Designing a minibinder against a fish MAGI3-like protein

A binder for this site has to satisfy two kinds of chemistry at once. Exposed aromatic and aliphatic groups offer surface to bury, but they lie among charged side chains and backbone groups that are costly to take out of water without a partner. The target is membrane-associated guanylate kinase, WW and PDZ domain-containing protein 3-like from Notothenioidei, possibly just one domain of it, and the binder has 92 residues in three helices.

Target sequence: MSRTLKKKKHWSGKVVECAVSWGNLGDFGTVVEVLGGAELGQFPYLGQMKLDVLVCHVGKLPYYGDVLLEVNGTPVSGLTNRDTLAVIRHFREPIRLKTVKPA

Starting binder: SREDIERLREALRLLEENRDEMRRRIERIRERYGGDPRFIGIFGRALGFQERQIRRILELAEQGRVDEAFDLFALIAIAFYDSYIERLERLQ

The predicted pose of the binder on its target:
């Protein structure tokens, strides 16, 4: 197995999905920090989370620093921070998050 | 190693070919969002970011930072090609 294929398989195994809700208590960005973004040359990634507000219905909640890949199947890689939040606001809870733990 | 750099260059050529195909498919997904200019502009900027990250992979490889280059390659493959490919296959 080539090194590129092995590395991709390793990272693919670190991809997780969850479905979360926050009781519609304000914007998602006030409950889960969205950090980074294309304006900083970074993928969007997750920061602090209000664990007392979040409800994880399916899967496991991501950790601080996990890269955000998709919201309800809509890719957000390469978006600015503002645009990432705009995509999230397009949907109603619960929302599905696909993330990957950074190396 | 020289062998690792050559493997990265080959993988990057495949990523560039897939990027062009993904650009064509993103234009068709535009129809599903009803032509909303905000969403179309958002995806256009994402393609630009992807191109910059491909160049960064090459820069890392040329600097001898091969493990970082492979890590970024894997992340790009997951973030853009696997995710988009899975979605587009369901639309066929």
């Amino acid at each position: 197995m080539s090194r590129t294929l092995k590395k991709k398989k390793h990272w693919s195994g670190k991809v997780v999905e969850c479905a979360v809700s926050w009781g519609n208590l304000g914007d998602f960005g006030t409950v889960v920090e969205v950090l980074g973004g294309a304006e900083l040359g970074q993928f969007p990634y997750l920061g602090q989370m209000k664990l007392d507000v979040l409800v994880c219905h399916v899967g496991k909640l991501p950790y601080y620093g996990d890269v955000l890949l998709e919201v309800n199947g809509t890719p957000v890689s390469g978006l600015t921070n503002r645009d990432t939040l705009a995509v999230i606001r397009h949907f109603r809870e619960p929302i599905r998050l696909k993330t990957v733990k950074p190396a | 190693s020289r062998e690792d750099i050559e493997r990265l260059r080959e993988a990057l050529r495949l990523l560039e070919e897939n990027r062009d195909e993904m650009r064509r498919r993103i234009e068709r997904i535009r129809e599903r969002y009803g032509g909303d200019p905000r969403f179309i502009g958002i995806f256009g900027r994402a393609l630009g970011f992807q191109e910059r990250q491909i160049r960064r992979i090459l820069e890392l490889a040329e600097q001898g930072r091969v493990d970082e280059a492979f890590d970024l390659f894997a992340l790009i493959a997951i973030a853009f090609y696997d995710s988009y490919i899975e979605r587009l296959e369901r639309l066929q």

All structures and outcomes here are computed by a structural model, and none has been measured. Every substitution is in the binder, and each candidate is compared with the current lead, initially the starting design.

1. Loop residue Phe39 rests on target His90. Before p.Phe39Pro goes on the order sheet, should we expect it to hurt binding? Prediction: no, it helps, and this candidate becomes the current lead. Pro39 has no lasting target contact, and binder Asp4 and Ile76 lose some packing. The contacts do not explain the gain, though proline may stiffen the loop.

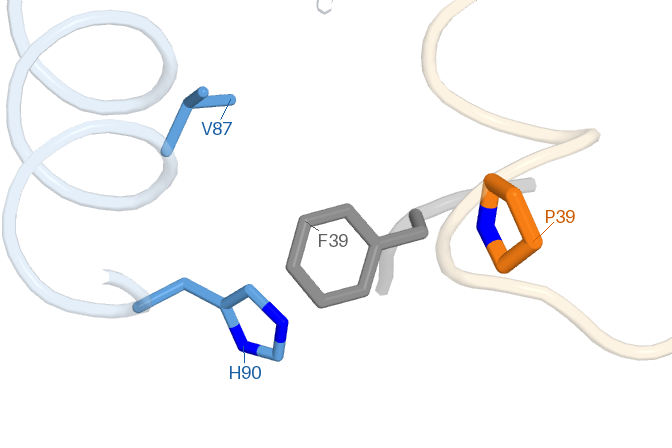
Substitution p.Phe39Pro near target Val87 and His90, with the old side chain gray, the new one orange and target residues blue. Only one of the repeated predictions is pictured each time, with dashes for its possible hydrogen bonds; a bond that most other predictions lack is treated as absent in the text.

2. Arg45, in helix 2, forms a salt bridge with target Asp83. Is p.Arg45Phe likely to harm binding? Prediction: yes, severely. Phe45 lies against target Gly78, the binder shifts, and its salt bridges to target Arg3 break. A neutral ring probably cannot make up for the lost charge pair.

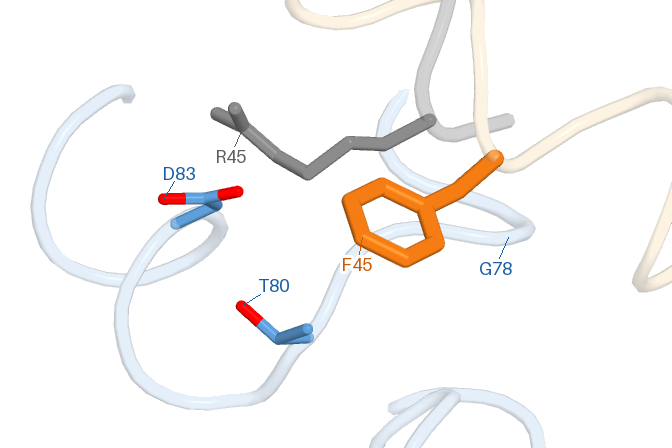
Substitution p.Arg45Phe with target Gly78, Thr80 and Asp83.

3. Phe49, in helix 2, nestles among target Ala38, Gly41, Gln42, Phe43 and Gly78, while Phe80, in helix 3, touches target Phe43 and Ser77. Would p.Phe49Leu with p.Phe80Ser be expected to mature affinity? Prediction: no, affinity erodes sharply. The model cannot place this binder with confidence. Removing both rings plausibly strips away too much packing, but their shares cannot be separated.

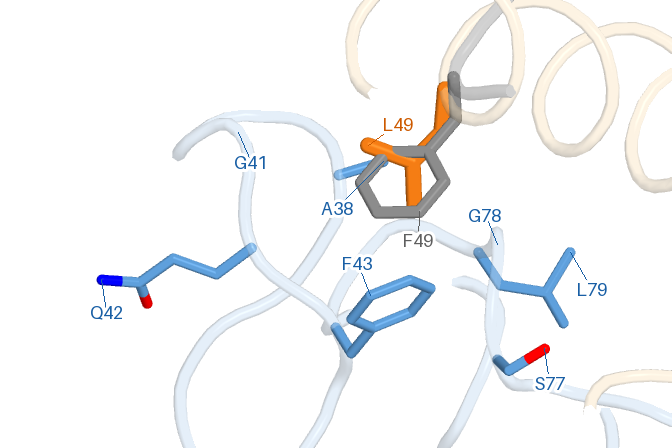
Substitution p.Phe49Leu with target Ala38, Gly41, Gln42, Phe43 and Gly78.

4. Asp4, in helix 1, pairs with target Arg3. For p.Asp4Asn, which way does predicted binding move? Prediction: downward. Asn4 holds no steady contact, and binder Asp67 and Phe70 also let go of Arg3. Since the amide is similar in size, the missing negative charge is the likely cause.

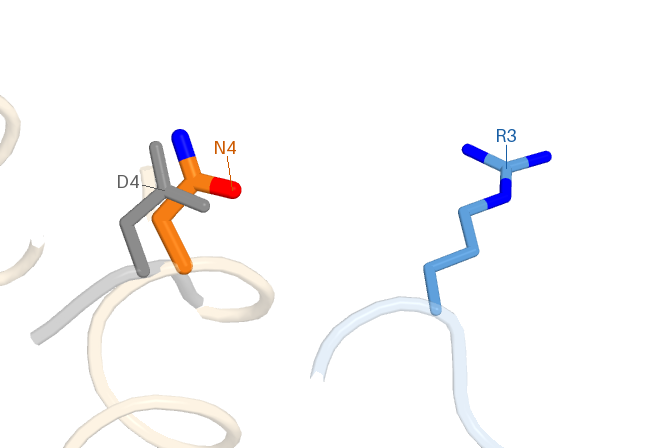
Substitution p.Asp4Asn with target Arg3.

5. Phe73, in helix 3, leans on target Thr4. Before ordering p.Phe73Ile, should we expect binding to suffer? Prediction: no, it is essentially neutral, and the current lead stays. Ile73 makes no persistent contact, and binder Asp71 trades packing on target Lys7 and a hydrogen bond to Trp11 for contact with Ala103. The ring seems to contribute little.

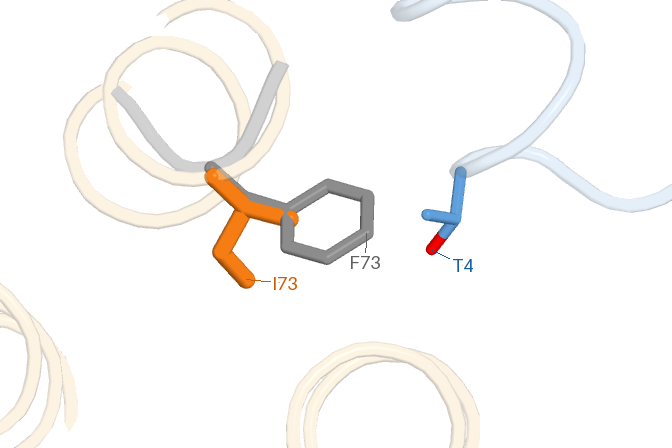
Substitution p.Phe73Ile with target Thr4.

6. Tyr84, in helix 3, covers target Pro75 and Ser77 and hydrogen-bonds to the Ser77 backbone. Is p.Tyr84Gln likely to be harmful? Prediction: yes, very harmful. Gln84 finds no stable partner, and the binder moves. Glutamine can form hydrogen bonds, but presumably lacks the reach and flat face that suit this loop.

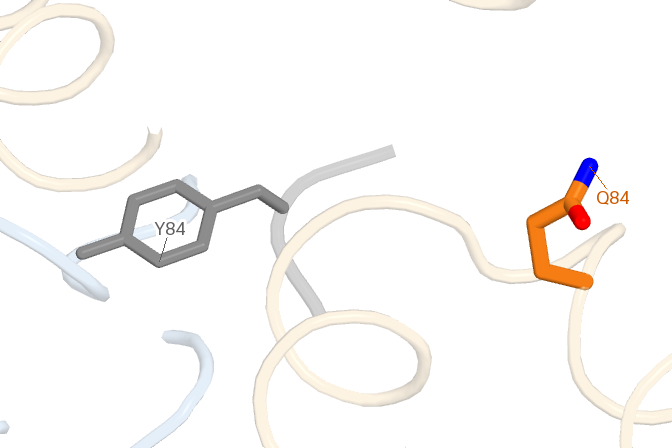
Substitution p.Tyr84Gln, with the old binder laid onto the new pose and no target residue close enough to draw.

7. Phe49 sits among target Ala38, Gly41, Gln42, Phe43 and Gly78, and Tyr84 engages target Pro75 and Ser77. Would p.Phe49Val with p.Tyr84Phe count as affinity-maturing in the model? Prediction: no, affinity falls steeply. No reliable binding arrangement emerges. Valine offers much less surface and phenylalanine lacks the hydrogen-bonding hydroxyl, so either could be responsible.

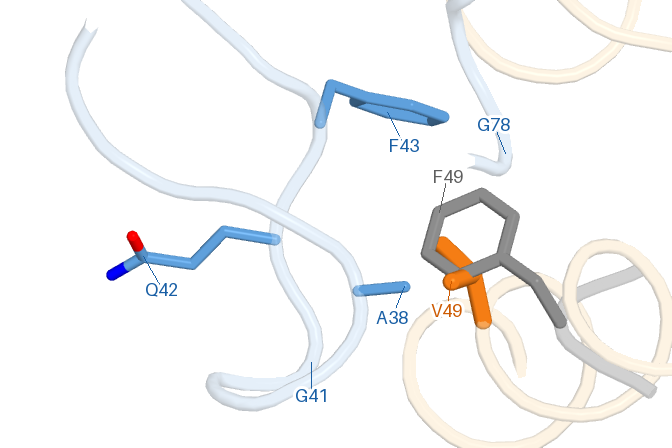
Substitution p.Phe49Val with target Ala38, Gly41, Gln42, Phe43 and Gly78.

8. Gln53, in helix 2, grazes target Gly41 and Phe43, and Phe80 rests on target Phe43 and Ser77. In which direction should p.Gln53Thr with p.Phe80Asn move binding? Prediction: downward. Thr53 keeps no regular contact, and Asn80 only brushes target Glu70 and Pro75. Lost aromatic packing is a plausible cause, although neither substitution is tested alone.

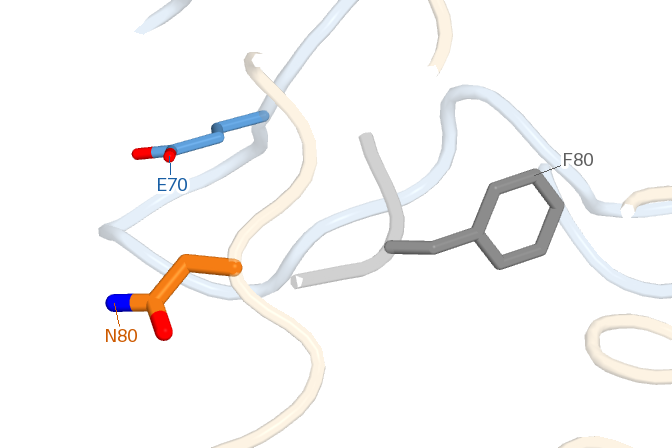
Substitution p.Phe80Asn near target Glu70, with the old binder laid onto the new pose.

9. Phe49 lies against target Ala38, Gly41, Gln42, Phe43 and Gly78, while Asp82, in helix 3, pairs with target Lys8. Before p.Phe49Tyr and p.Asp82Glu are ordered together, are they expected to hurt binding? Prediction: yes, badly. The binder's placement becomes uncertain. The added hydroxyl may crowd a snug site, or the longer acid may be misaligned with Lys8.

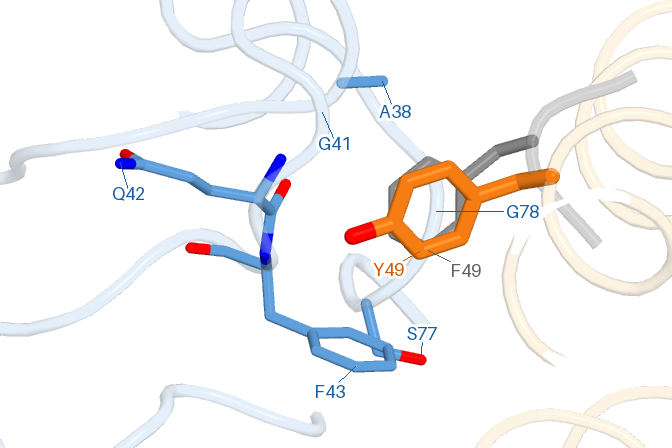
Substitution p.Phe49Tyr with target Ala38, Gly41, Gln42, Phe43 and Gly78.

10. In helix 3, Tyr81 has no regular target partner and Arg87 touches target Pro75. Is p.Tyr81Leu with p.Arg87Glu likely to be harmful? Prediction: no, it is beneficial, and both substitutions join the current lead. Leu81 skims target Lys8, and Glu87 still meets Pro75. Binder Ile76 packs against target Phe43, while Ala79 and Tyr84 gain backbone hydrogen bonds to target Ser77 and Gly78, respectively. Helix 3 may sit better despite losing some Asp71 contacts, but neither substitution can be credited alone.

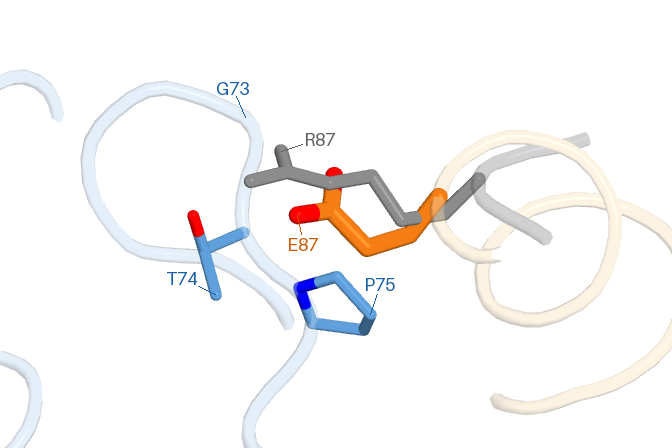
Substitution p.Arg87Glu with target Gly73, Thr74 and Pro75.

11. Ile42, in helix 2, contacts target Leu79, and Leu75, in helix 3, contacts target Trp11 and Phe43. Would p.Ile42Val with p.Leu75Pro be expected to mature affinity? Prediction: no, affinity drops greatly. The binder shifts, putting Val42 against target Asp83 and Pro75 against target Phe43 and Val100. A proline in mid-helix probably distorts the binding face, though the valine may also contribute.

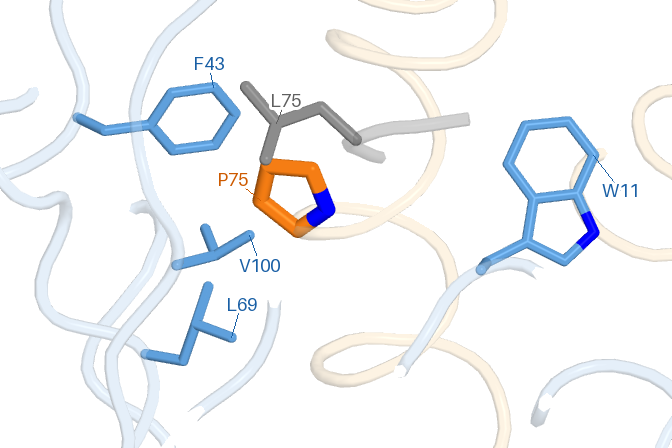
Substitution p.Leu75Pro with target Trp11, Phe43, Leu69 and Val100.

12. Ala46, in helix 2, sits against target Gly78. For p.Ala46Arg, what is the expected direction of change? Prediction: steeply downward. Arg46 reaches target Pro75, Leu79 and the Ser77 backbone, but the binder is displaced, and its Tyr84 loses its hold on Pro75 and its hydrogen bond to Ser77. The space seems too tight for arginine.

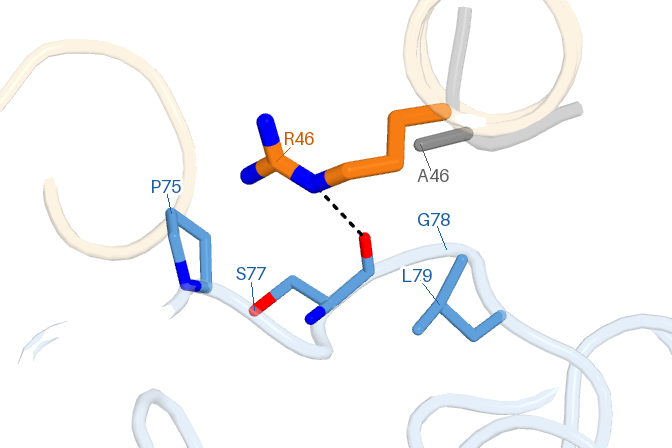
Substitution p.Ala46Arg with target Pro75, Ser77, Gly78 and Leu79.

13. Ala79, in helix 3, touches target Phe43 and makes a backbone hydrogen bond with target Ser77. Before ordering p.Ala79Asp, should we expect weaker binding? Prediction: yes, much weaker. Asp79 has no lasting partner, the binder repositions, and its Tyr84 loses its hydrogen bonds to the target backbone. Burying a carboxylate beside an aromatic ring is probably too costly.

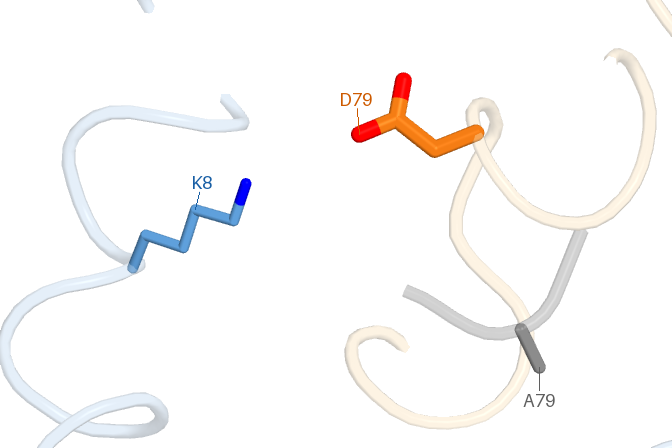
Substitution p.Ala79Asp near target Lys8, with the old binder laid onto the new pose.

14. Phe70, in helix 3, lies across target Thr4 and Lys7. Is p.Phe70Met likely to harm binding? Prediction: yes, it is harmful. Met70 keeps neither contact, while the rest of the interface holds. A rigid ring apparently covers this target helix better than a flexible chain.

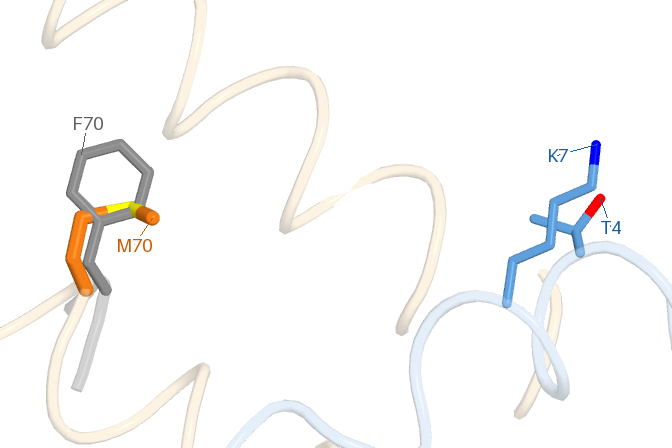
Substitution p.Phe70Met with target Thr4 and Lys7.

15. Ile78, in helix 3, packs against target Trp11 and Leu69. Would p.Ile78Ser be considered affinity-maturing in the model? Prediction: no, it erodes affinity. Ser78 only grazes those residues and target Val15. A small polar side chain likely leaves this hydrophobic patch underfilled.

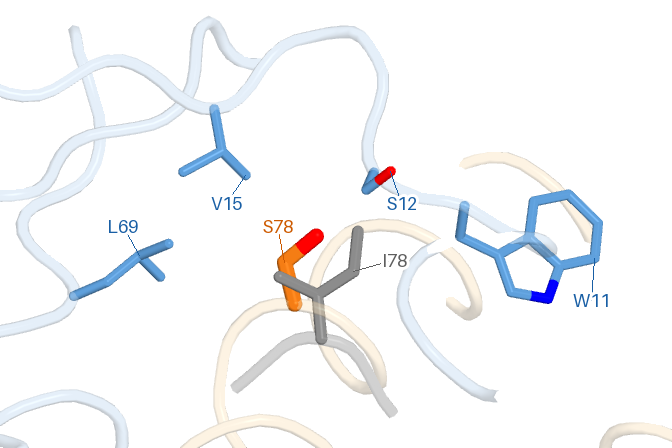
Substitution p.Ile78Ser with target Trp11, Ser12, Val15 and Leu69.

16. Loop residue Arg38 makes no consistent target contact. For p.Arg38Trp, which way should binding move? Prediction: upward, and this candidate becomes the current lead. Trp38 settles against target Val87, His90 and Phe91, and binder Phe43 meets target Thr74 and Pro75. Covering this largely nonpolar patch probably outweighs the loss of the backbone hydrogen bonds gained in candidate 10.

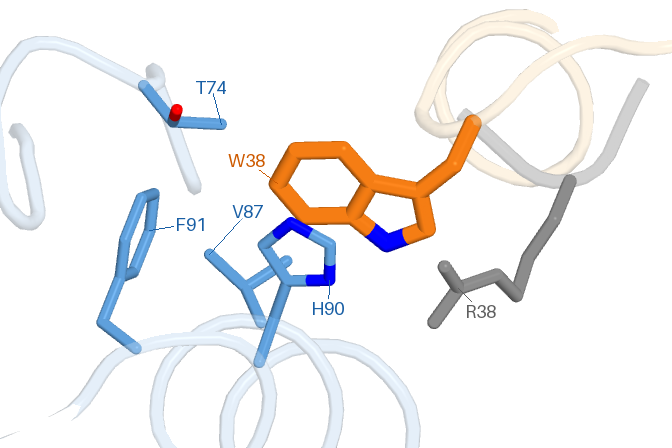
Substitution p.Arg38Trp with target Thr74, Val87, His90 and Phe91, with the old binder laid onto the new pose.

Candidate 16 is the best design overall, carrying p.Arg38Trp, p.Phe39Pro, p.Tyr81Leu and p.Arg87Glu. It is predicted to bind far better than the starting design, with a confidently modelled interface.

Final binder: SREDIERLREALRLLEENRDEMRRRIERIRERYGGDPWPIGIFGRALGFQERQIRRILELAEQGRVDEAFDLFALIAIAFLDSYIEELERLQ

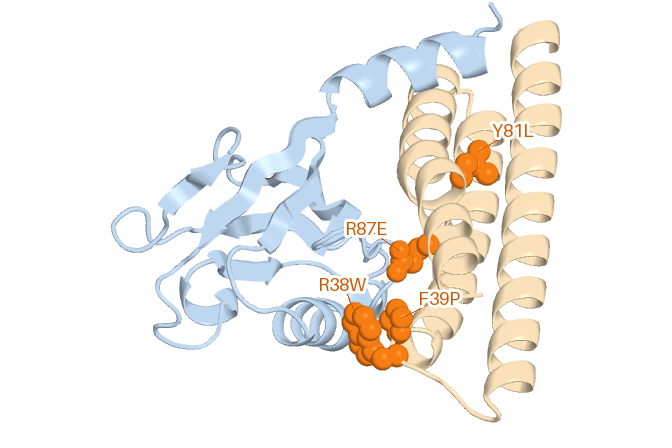
The final complex, with the target pale blue, the binder pale orange and side chains that differ from the start as orange spheres.

For this target, the predictions favor nonpolar packing supported by matched charges. They favor aromatic binder residues in three places: Trp38 on target Val87, His90 and Phe91, Phe70 along the target's first helix, and Tyr84 on target Pro75 and Ser77. Hydrophobic bulk at Ile78 suits target Trp11. Phe49, Leu75 and Phe80, around target Phe43, also look worth keeping, although each is only changed alongside another position. Binder Asp4 should stay acidic for target Arg3, and Arg45 basic for target Asp83. Proline at 39 and the Leu81 and Glu87 pair are favored for less clear reasons, while position 73 tolerates isoleucine.

The predictions argue against breaking those salt bridges, shrinking the hydrophobic anchors and, less certainly, putting proline inside helix 3. Above all, they favor keeping binder positions 46 and 79 small and uncharged, where the helices lie close to target Gly78 and Phe43.